User: What is the target?

Advisor: It is a proteasome assembly chaperone 4 family protein from Phascolarctobacterium, possibly just one domain of it.

User: Here are the sequences.

Target: MKSFVLASGELPYMISAYIILCGDDMIIVISGGEKEHVGAVALGSPRPSLENSKNISSNASLLCLLGHKDDILAREAALRLSRKYNKNVVVTVGIHIDRATGDDLKEVEKNFHVILNMIEDMMVAI

Starting minibinder, 64 residues: MKKYISKNGTSIGKDENGNIRLSWPADLSDKEIYEGLLELYEKHGDEFDEDLLKIILKLIKKFQ

Predicted structure:
């Protein structure tokens, strides 16, 4: 299995992605903040679009820990990547900053979206 | 671990487990990413193995 490590942003807001290509499927661990952990897991599964069966859409199945907002980010990544690549995509997200302010969360969200762009950039290069 | 870092913070390399590593600052534009990758290729390209060379060249083309 091929694997890659991507990072964007600066501590304490740095977001890292560890990507494993499992056949045609993707397994991705996204972590960031002050302590690595798993806050949520999402499975994105592609399907033909209900509006136009030639287009790709996706569903997400989600497992989350109580009190974490990582589920929103995990679901977003799984839906985006599974739809784009027509692949099963498993995403775990664990991002934690103690006593995070609104500005902290905005910086994390920015870096999270840069990581999604970087995953797509890597997929072009392999 | 072999890690190569450009002036603008664009970085590519391999870790001790053989994983290809890629990073850049979140605020870089596509043009700045291109410039950073090109700098790494020009300064260090003869040090890259086949996998790393393939990836950096395709990224340079993508951001060109």
């Amino acid at each position: 299995m091929k694997s890659f490590v991507l990072a964007s942003g600066e501590l304490p807001y740095m977001i890292s992605a560890y990507i494993i290509l499992c056949g045609d499927d993707m397994i991705i661990v996204i972590s960031g903040g002050e302590k690595e952990h798993v806050g949520a897991v999402a499975l994105g599964s592609p399907r033909p679009s209900l509006e136009n069966s030639k287009n790709i859409s996706s569903n997400a199945s989600l497992l989350c820990l109580l009190g974490h907002k990582d589920d929103i980010l995990a679901r977003e990544a799984a839906l985006r990547l599974s739809r784009k690549y027509n692949k099963n995509v498993v995403v775990t997200v664990g991002i934690h900053i103690d006593r995070a302010t609104g500005d902290d969360l905005k910086e994390v969200e920015k870096n999270f979206h840069v990581i999604l762009n970087m995953i797509e950039d890597m997929m072009v290069a392999i | 671990m072999k890690k190569y870092i450009s002036k603008n913070g664009t970085s590519i390399g391999k870790d001790e487990n053989g994983n290809i590593r890629l990073s850049w600052p979140a605020d870089l534009s596509d043009k700045e990413i291109y410039e950073g990758l090109l700098e790494l290729y020009e300064k260090h390209g003869d040090e890259f193995d086949e996998d790393l060379l393939k990836i950096i060249l395709k990224l340079i083309k993508k951001f060109q």

Where is the site?

Advisor: It spans a target strand, Ser3 to Ser8, and a helical surface including Lys110, Met118, Asp121, Met122 and Ala125. The binder pairs its third strand with the target strand and lays its second helix against the helical surface. All structures and outcomes here are computed, with binding judged from predicted interfaces rather than measured.

User: Taking the start as the parent sequence, what does R21Y+L22I do to the binder?

Advisor: This variant ranks far worse. In the parent, Arg21 rests on target Val5, while Leu22 makes backbone hydrogen bonds to target Val5 and Ala7 and packs against Leu6, Met118 and Met122. No reliable complex is predicted afterward, and the two replacements' effects cannot be separated.

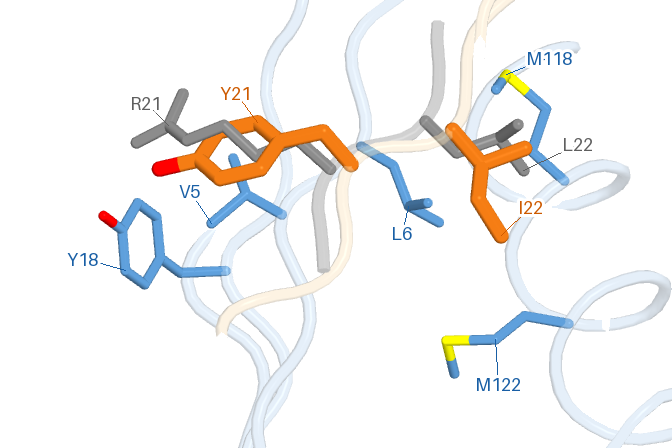
R21Y+L22I near target Val5, Leu6, Met118 and Met122, with old side chains gray, new ones orange and target residues blue. Only one of the repeated predictions is pictured each time, with dashes for its possible hydrogen bonds; the text counts only contacts that most of the models share.

User: What about I20L+L22T?

Advisor: The calculation strongly disfavors it. Binder Ile20 originally touches target Phe4 and pairs with the Val5 backbone, but the variant has no dependable placement. Small, polar threonine may poorly replace Leu22 among the target's methionines, though Leu20 could also be responsible.

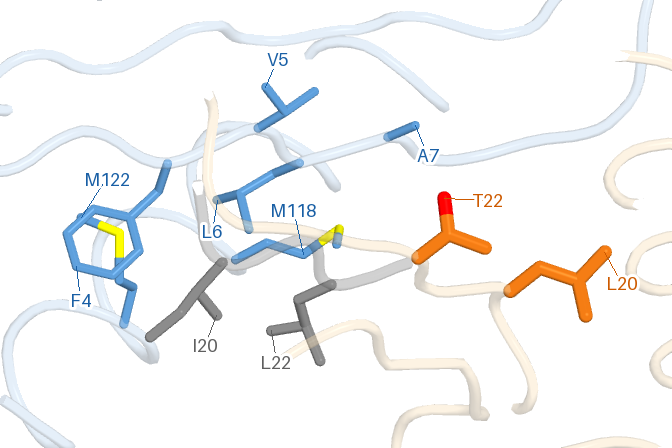
I20L+L22T beside target Phe4 to Ala7, Met118 and Met122.

User: And F63M, in the second helix?

Advisor: It ranks far worse. Binder Phe63 lies against target Asp121, and with methionine the binding mode becomes uncertain. A flexible chain may fill this spot less well than a flat ring.

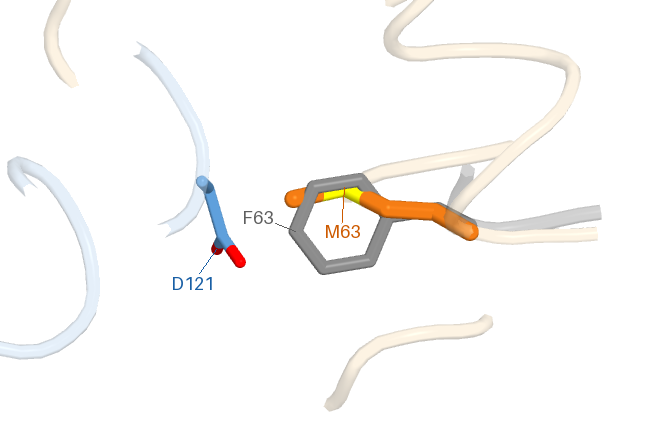
F63M beside target Asp121.

User: How does S29N+F63H fare?

Advisor: It ranks better and becomes the parent sequence. His63 hydrogen-bonds to target Asp121, where phenylalanine only packed, and binder Lys62 adds packing there. Two contacts disappear: binder Ile20 with target Phe4, and the Trp24 backbone with target Ser8. A polar ring plausibly suits the carboxylate, and loop position 29 has no consistent target contact either way, but neither replacement can take sole credit.

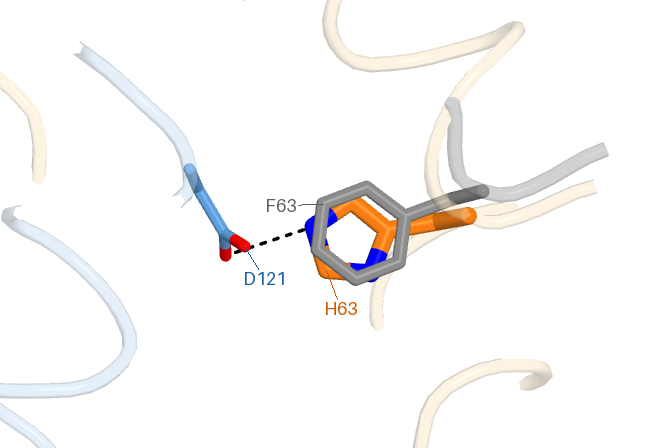
F63H beside target Asp121.

User: What happens with A26Q?

Advisor: The variant is heavily disfavored. Ala26, in a binder loop, only grazes target Gly9, Lys110, Asn111 and Val114. Glutamine hydrogen-bonds to target Glu107 and Asn111 and packs on Lys110 and Asn111, while binder Asp27 gains a salt bridge to Lys110. These added contacts do not explain the drop.

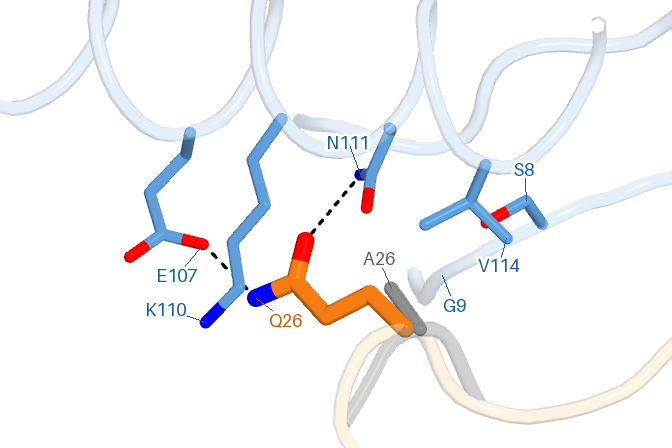
A26Q near target Gly9, Glu107, Lys110 and Asn111.

User: And H63P?

Advisor: Proline ranks far worse, and no trustworthy complex emerges. It cannot donate the hydrogen bond that His63 gives target Asp121, and it may also distort the end of the binder's helix.

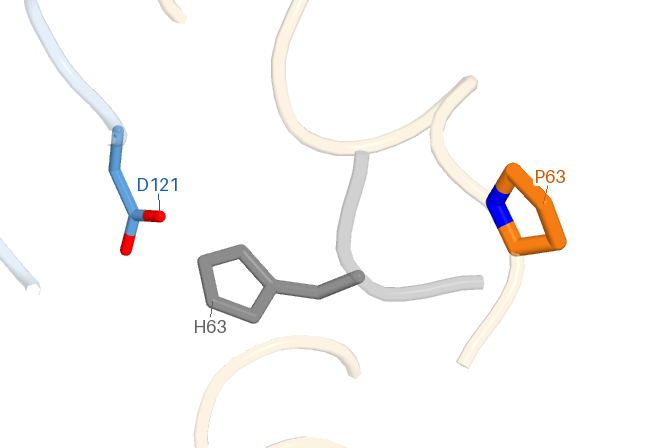
H63P beside target Asp121, with the variant laid onto the parent's pose.

User: What does I55K do?

Advisor: The calculation disfavors it by a wide margin. Ile55, in the binder's second helix, nestles against target Met122, Ala125 and Ile126, whereas the lysine variant cannot be placed reliably. Putting a charge into this nonpolar patch is probably costly.

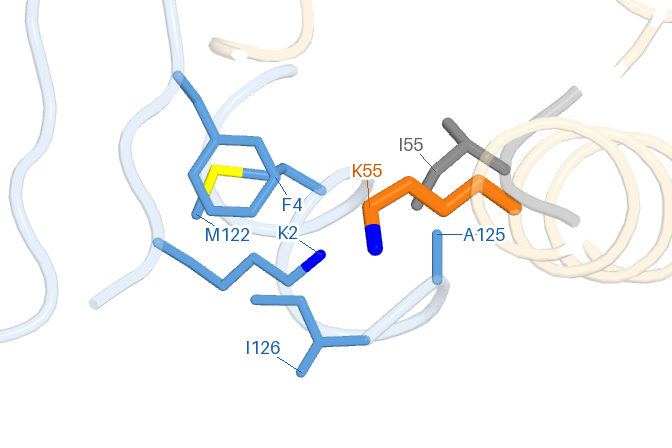
I55K near target Met122, Ala125 and Ile126.

User: How about K58Q+K62Y, along the same helix?

Advisor: Together they rank far worse. Gln58 touches target Ala125 just as lysine does. Tyr62 packs on target Asp121 and Val124 but gives up the salt bridge from Lys62 to Asp121. That lost charge pair is a plausible cause, despite new backbone hydrogen bonds from binder Trp24 and Ala26 to target Ser8, although Gln58 may contribute.

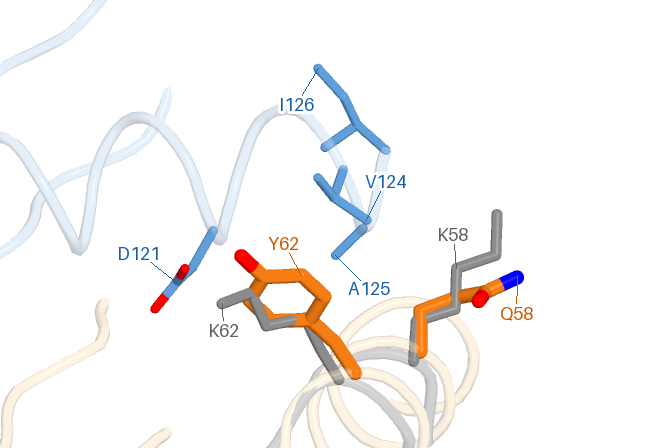
K58Q+K62Y near target Asp121, Val124 and Ala125.

User: And I20L+L59Y?

Advisor: This pair is strongly disfavored, leaving no credible binding geometry. In the parent, Ile20 pairs with the target Val5 backbone and helical Leu59 sits against target Asp121 and Ala125. Tyrosine could crowd the helices, or leucine could suit the strand less well than beta-branched isoleucine.

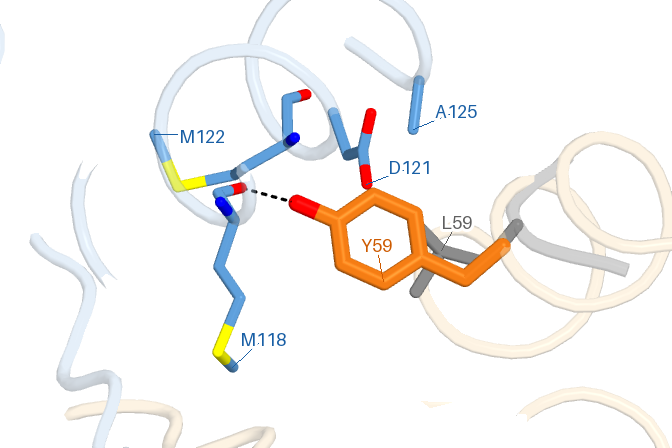
L59Y near target Met118, Asp121, Met122 and Ala125.

User: What about R21I alone?

Advisor: It ranks worse. The long Arg21 side chain lies across target Val5, which the shorter isoleucine scarcely reaches. Binder Asn19 picks up contacts with target Ser3 and Tyr18, apparently without compensating.

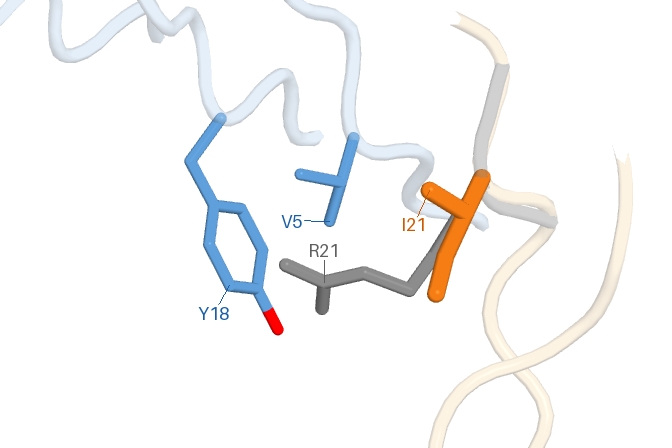
R21I beside target Val5 and Tyr18.

User: And R21L?

Advisor: Leucine ranks far worse than the parent's arginine. It keeps the contact with target Val5, and binder Ile20 regains target Phe4, so the contacts leave this unexplained. Touching Val5 is evidently insufficient; arginine's length or charge may matter.

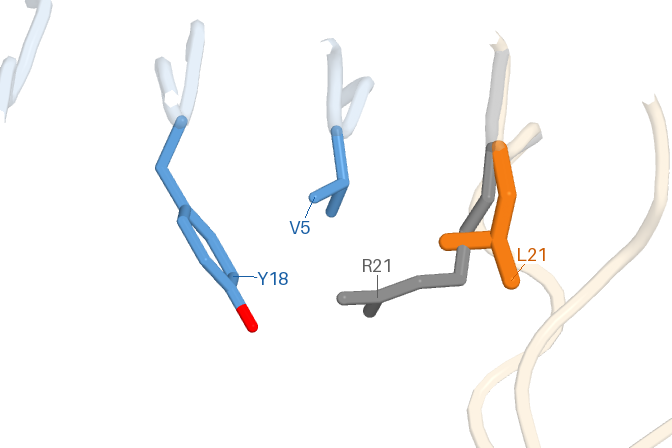
R21L beside target Val5 and Tyr18.

User: How does W24V fare?

Advisor: The calculation puts it at a large disadvantage. Trp24, on the binder's pairing strand, makes backbone hydrogen bonds with target Ala7 and Gly9 and packs against Met118. Valine yields no convincing complex, probably because it cannot fill the indole ring's space.

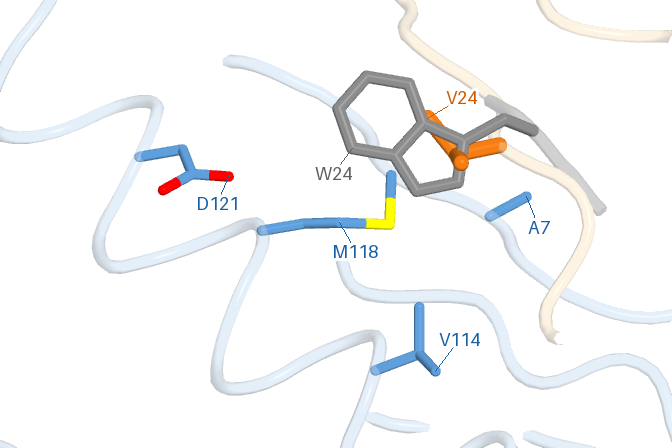
W24V near target Ala7, Val114, Met118 and Asp121.

User: What does D51E do?

Advisor: It is favored and carries forward in the parent sequence. Neither acid holds a consistent target contact from this position in the second helix. Elsewhere, binder Ile20 gains target Met122 while binder Ile55 loses target Ile126. Glutamate generally suits helices better than aspartate, which may help, but the contacts offer no clear reason.

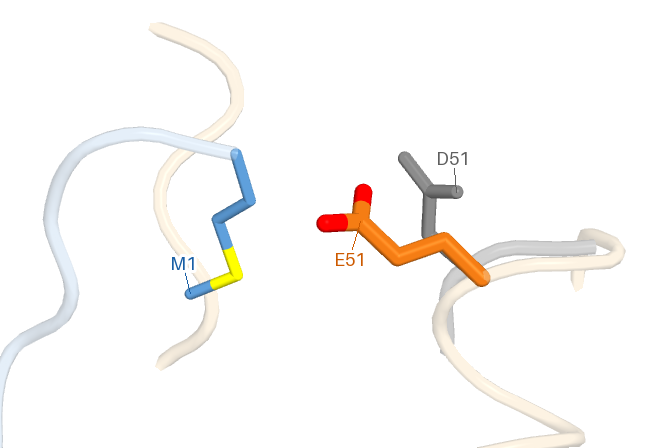
D51E near target Met1.

User: And H63R?

Advisor: Arginine ranks worse. It forms a salt bridge with target Asp121 in place of histidine's hydrogen bond and packing, and binder Ile55 recovers target Ile126. A compact polar ring may fit here better than a long charged chain.

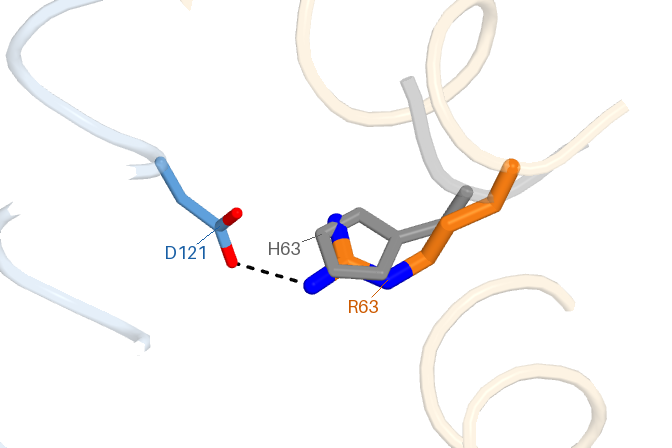
H63R beside target Asp121.

User: What about L22I by itself?

Advisor: The calculation disfavors it. Ile22 keeps the backbone bonds to target Val5 and Ala7 and the packing on Leu6 and Met122, but loses Met118. Binder Ile55 also loses target Ala125, while binder Lys62 gains Val124. Leucine branches farther from the backbone, which probably lets it reach both methionines.

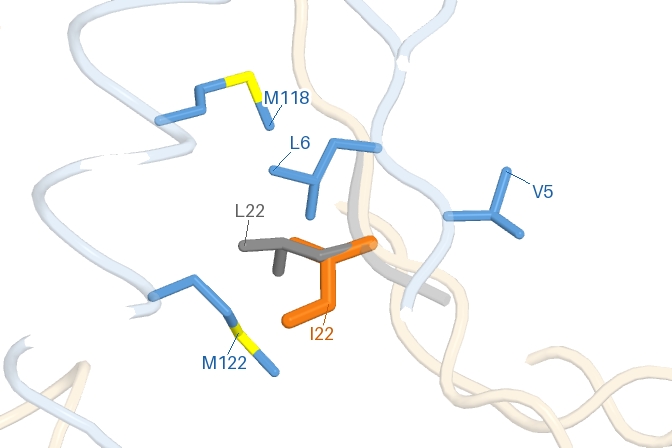
L22I near target Val5, Leu6, Met118 and Met122.

User: How does I20W come out?

Advisor: It ranks far worse. Binder Ile20 pairs with target Val5 and now also touches Met122, but with tryptophan the predicted placement is unreliable. The ring may be too bulky for this space between the target's strand and helix.

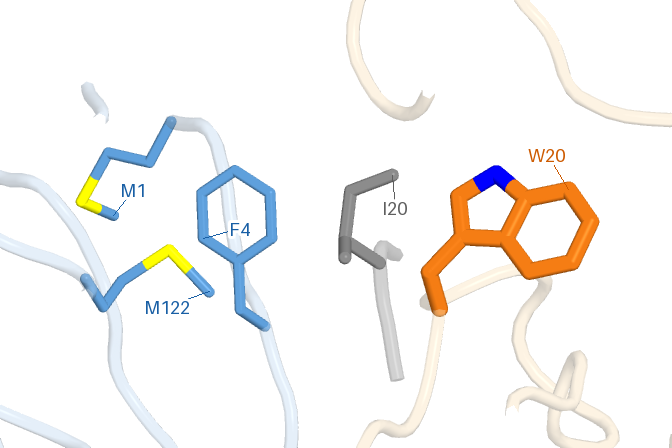
I20W near target Met1, Phe4 and Met122.

User: And N19D+E51R?

Advisor: The ranking is essentially unchanged, so the parent sequence stays. On the binder's strand, Asp19 keeps asparagine's hydrogen bond and packing with target Ser3. Arg51 only brushes Ser3, where glutamate has no stable contact, and binder Ile20 loses target Met122. Both positions may be tolerant, or the effects may cancel.

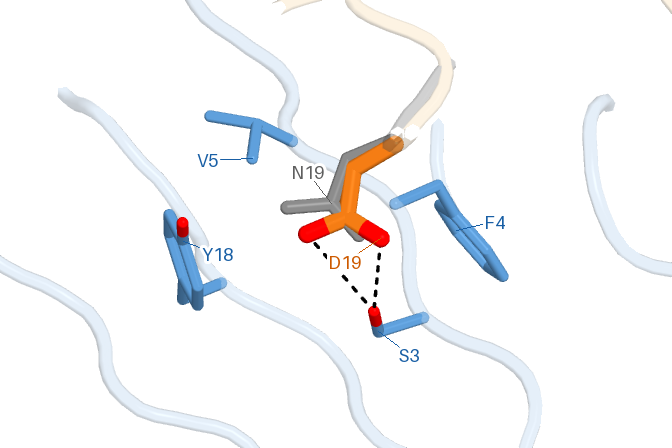
N19D near target Ser3, Phe4, Val5 and Tyr18.

User: What happens with A26P?

Advisor: This replacement ranks better and joins the parent sequence. Where alanine only skims the surface, Pro26 packs against target Gly9, Lys110 and Asn111. Glutamine also adds contacts here yet is disfavored, so proline's advantage may lie in its compact shape and stiffening of the loop.

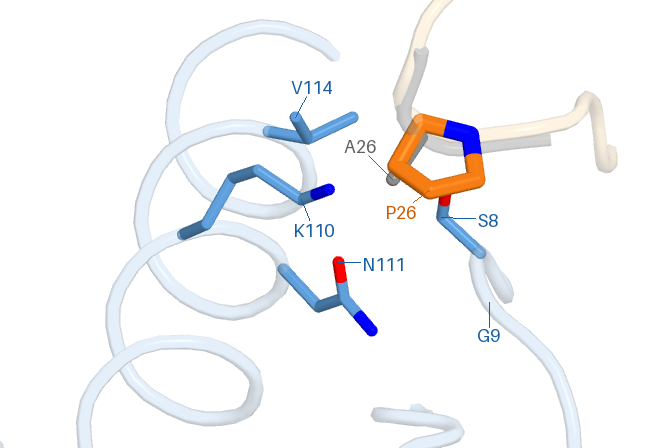
A26P near target Gly9, Lys110 and Asn111.

User: And L59V?

Advisor: Valine is strongly disfavored. It hardly reaches target Asp121 and Ala125, both of which Leu59 packs against, and binder Leu22 loses target Met118. A shorter side chain with less helical preference probably loosens the packing.

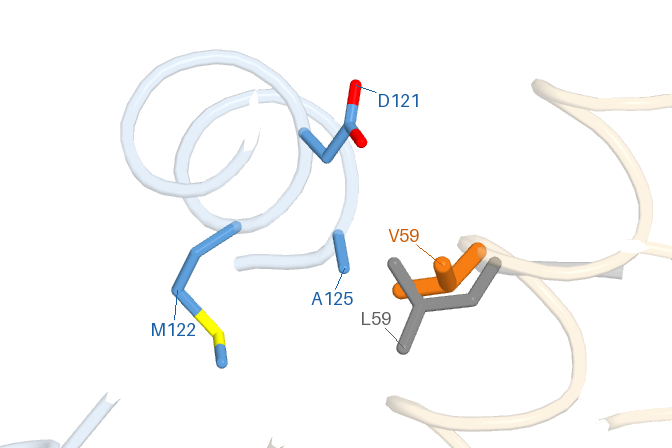
L59V near target Asp121, Met122 and Ala125.

User: Which design is best overall?

Advisor: The one carrying A26P+S29N+D51E+F63H ranks far better than the start and has a confidently predicted interface. In this model, binder Glu51 also forms a salt bridge with target Lys2.

Final sequence: MKKYISKNGTSIGKDENGNIRLSWPPDLNDKEIYEGLLELYEKHGDEFDEELLKIILKLIKKHQ

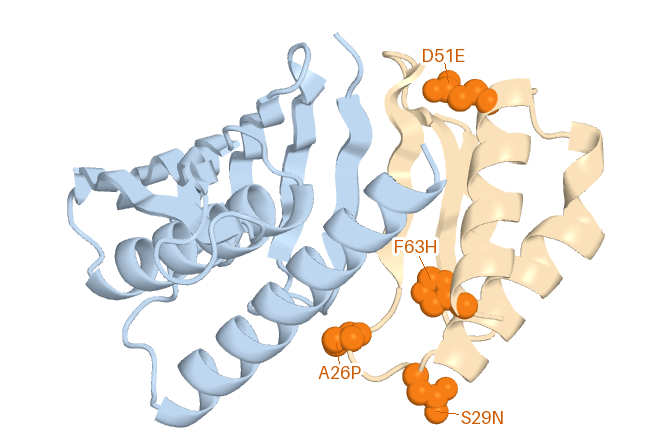
The final complex, with the target pale blue, the binder pale orange and side chains that differ from the start as orange spheres.

User: What does this target want from a binder?

Advisor: The predictions favor a strand paired with target Val5 and Ala7, carrying closely fitted nonpolar side chains: Ile20 against target Met122, Leu22 reaching both Met118 and Met122, and a large Trp24 on Met118. Between them, Arg21 is preferred over isoleucine or leucine. In the following loop, compact Pro26 suits target Gly9, Lys110 and Asn111, with binder Asp27 pairing with Lys110.

On the binder's helix, the calculation favors nonpolar Ile55 and Leu59 around target Ala125, plus glutamate over aspartate at 51. Target Asp121 appears best served by a polar ring, His63, alongside a positive Lys62, though the evidence for lysine comes from a paired replacement.

The predictions argue against great bulk at binder position 20, beta-branching at 22, shrinking 24 or 59, glutamine at 26, lysine at 55, and methionine, proline or arginine at 63. Extra hydrogen bonds or salt bridges alone do not guarantee better predicted binding.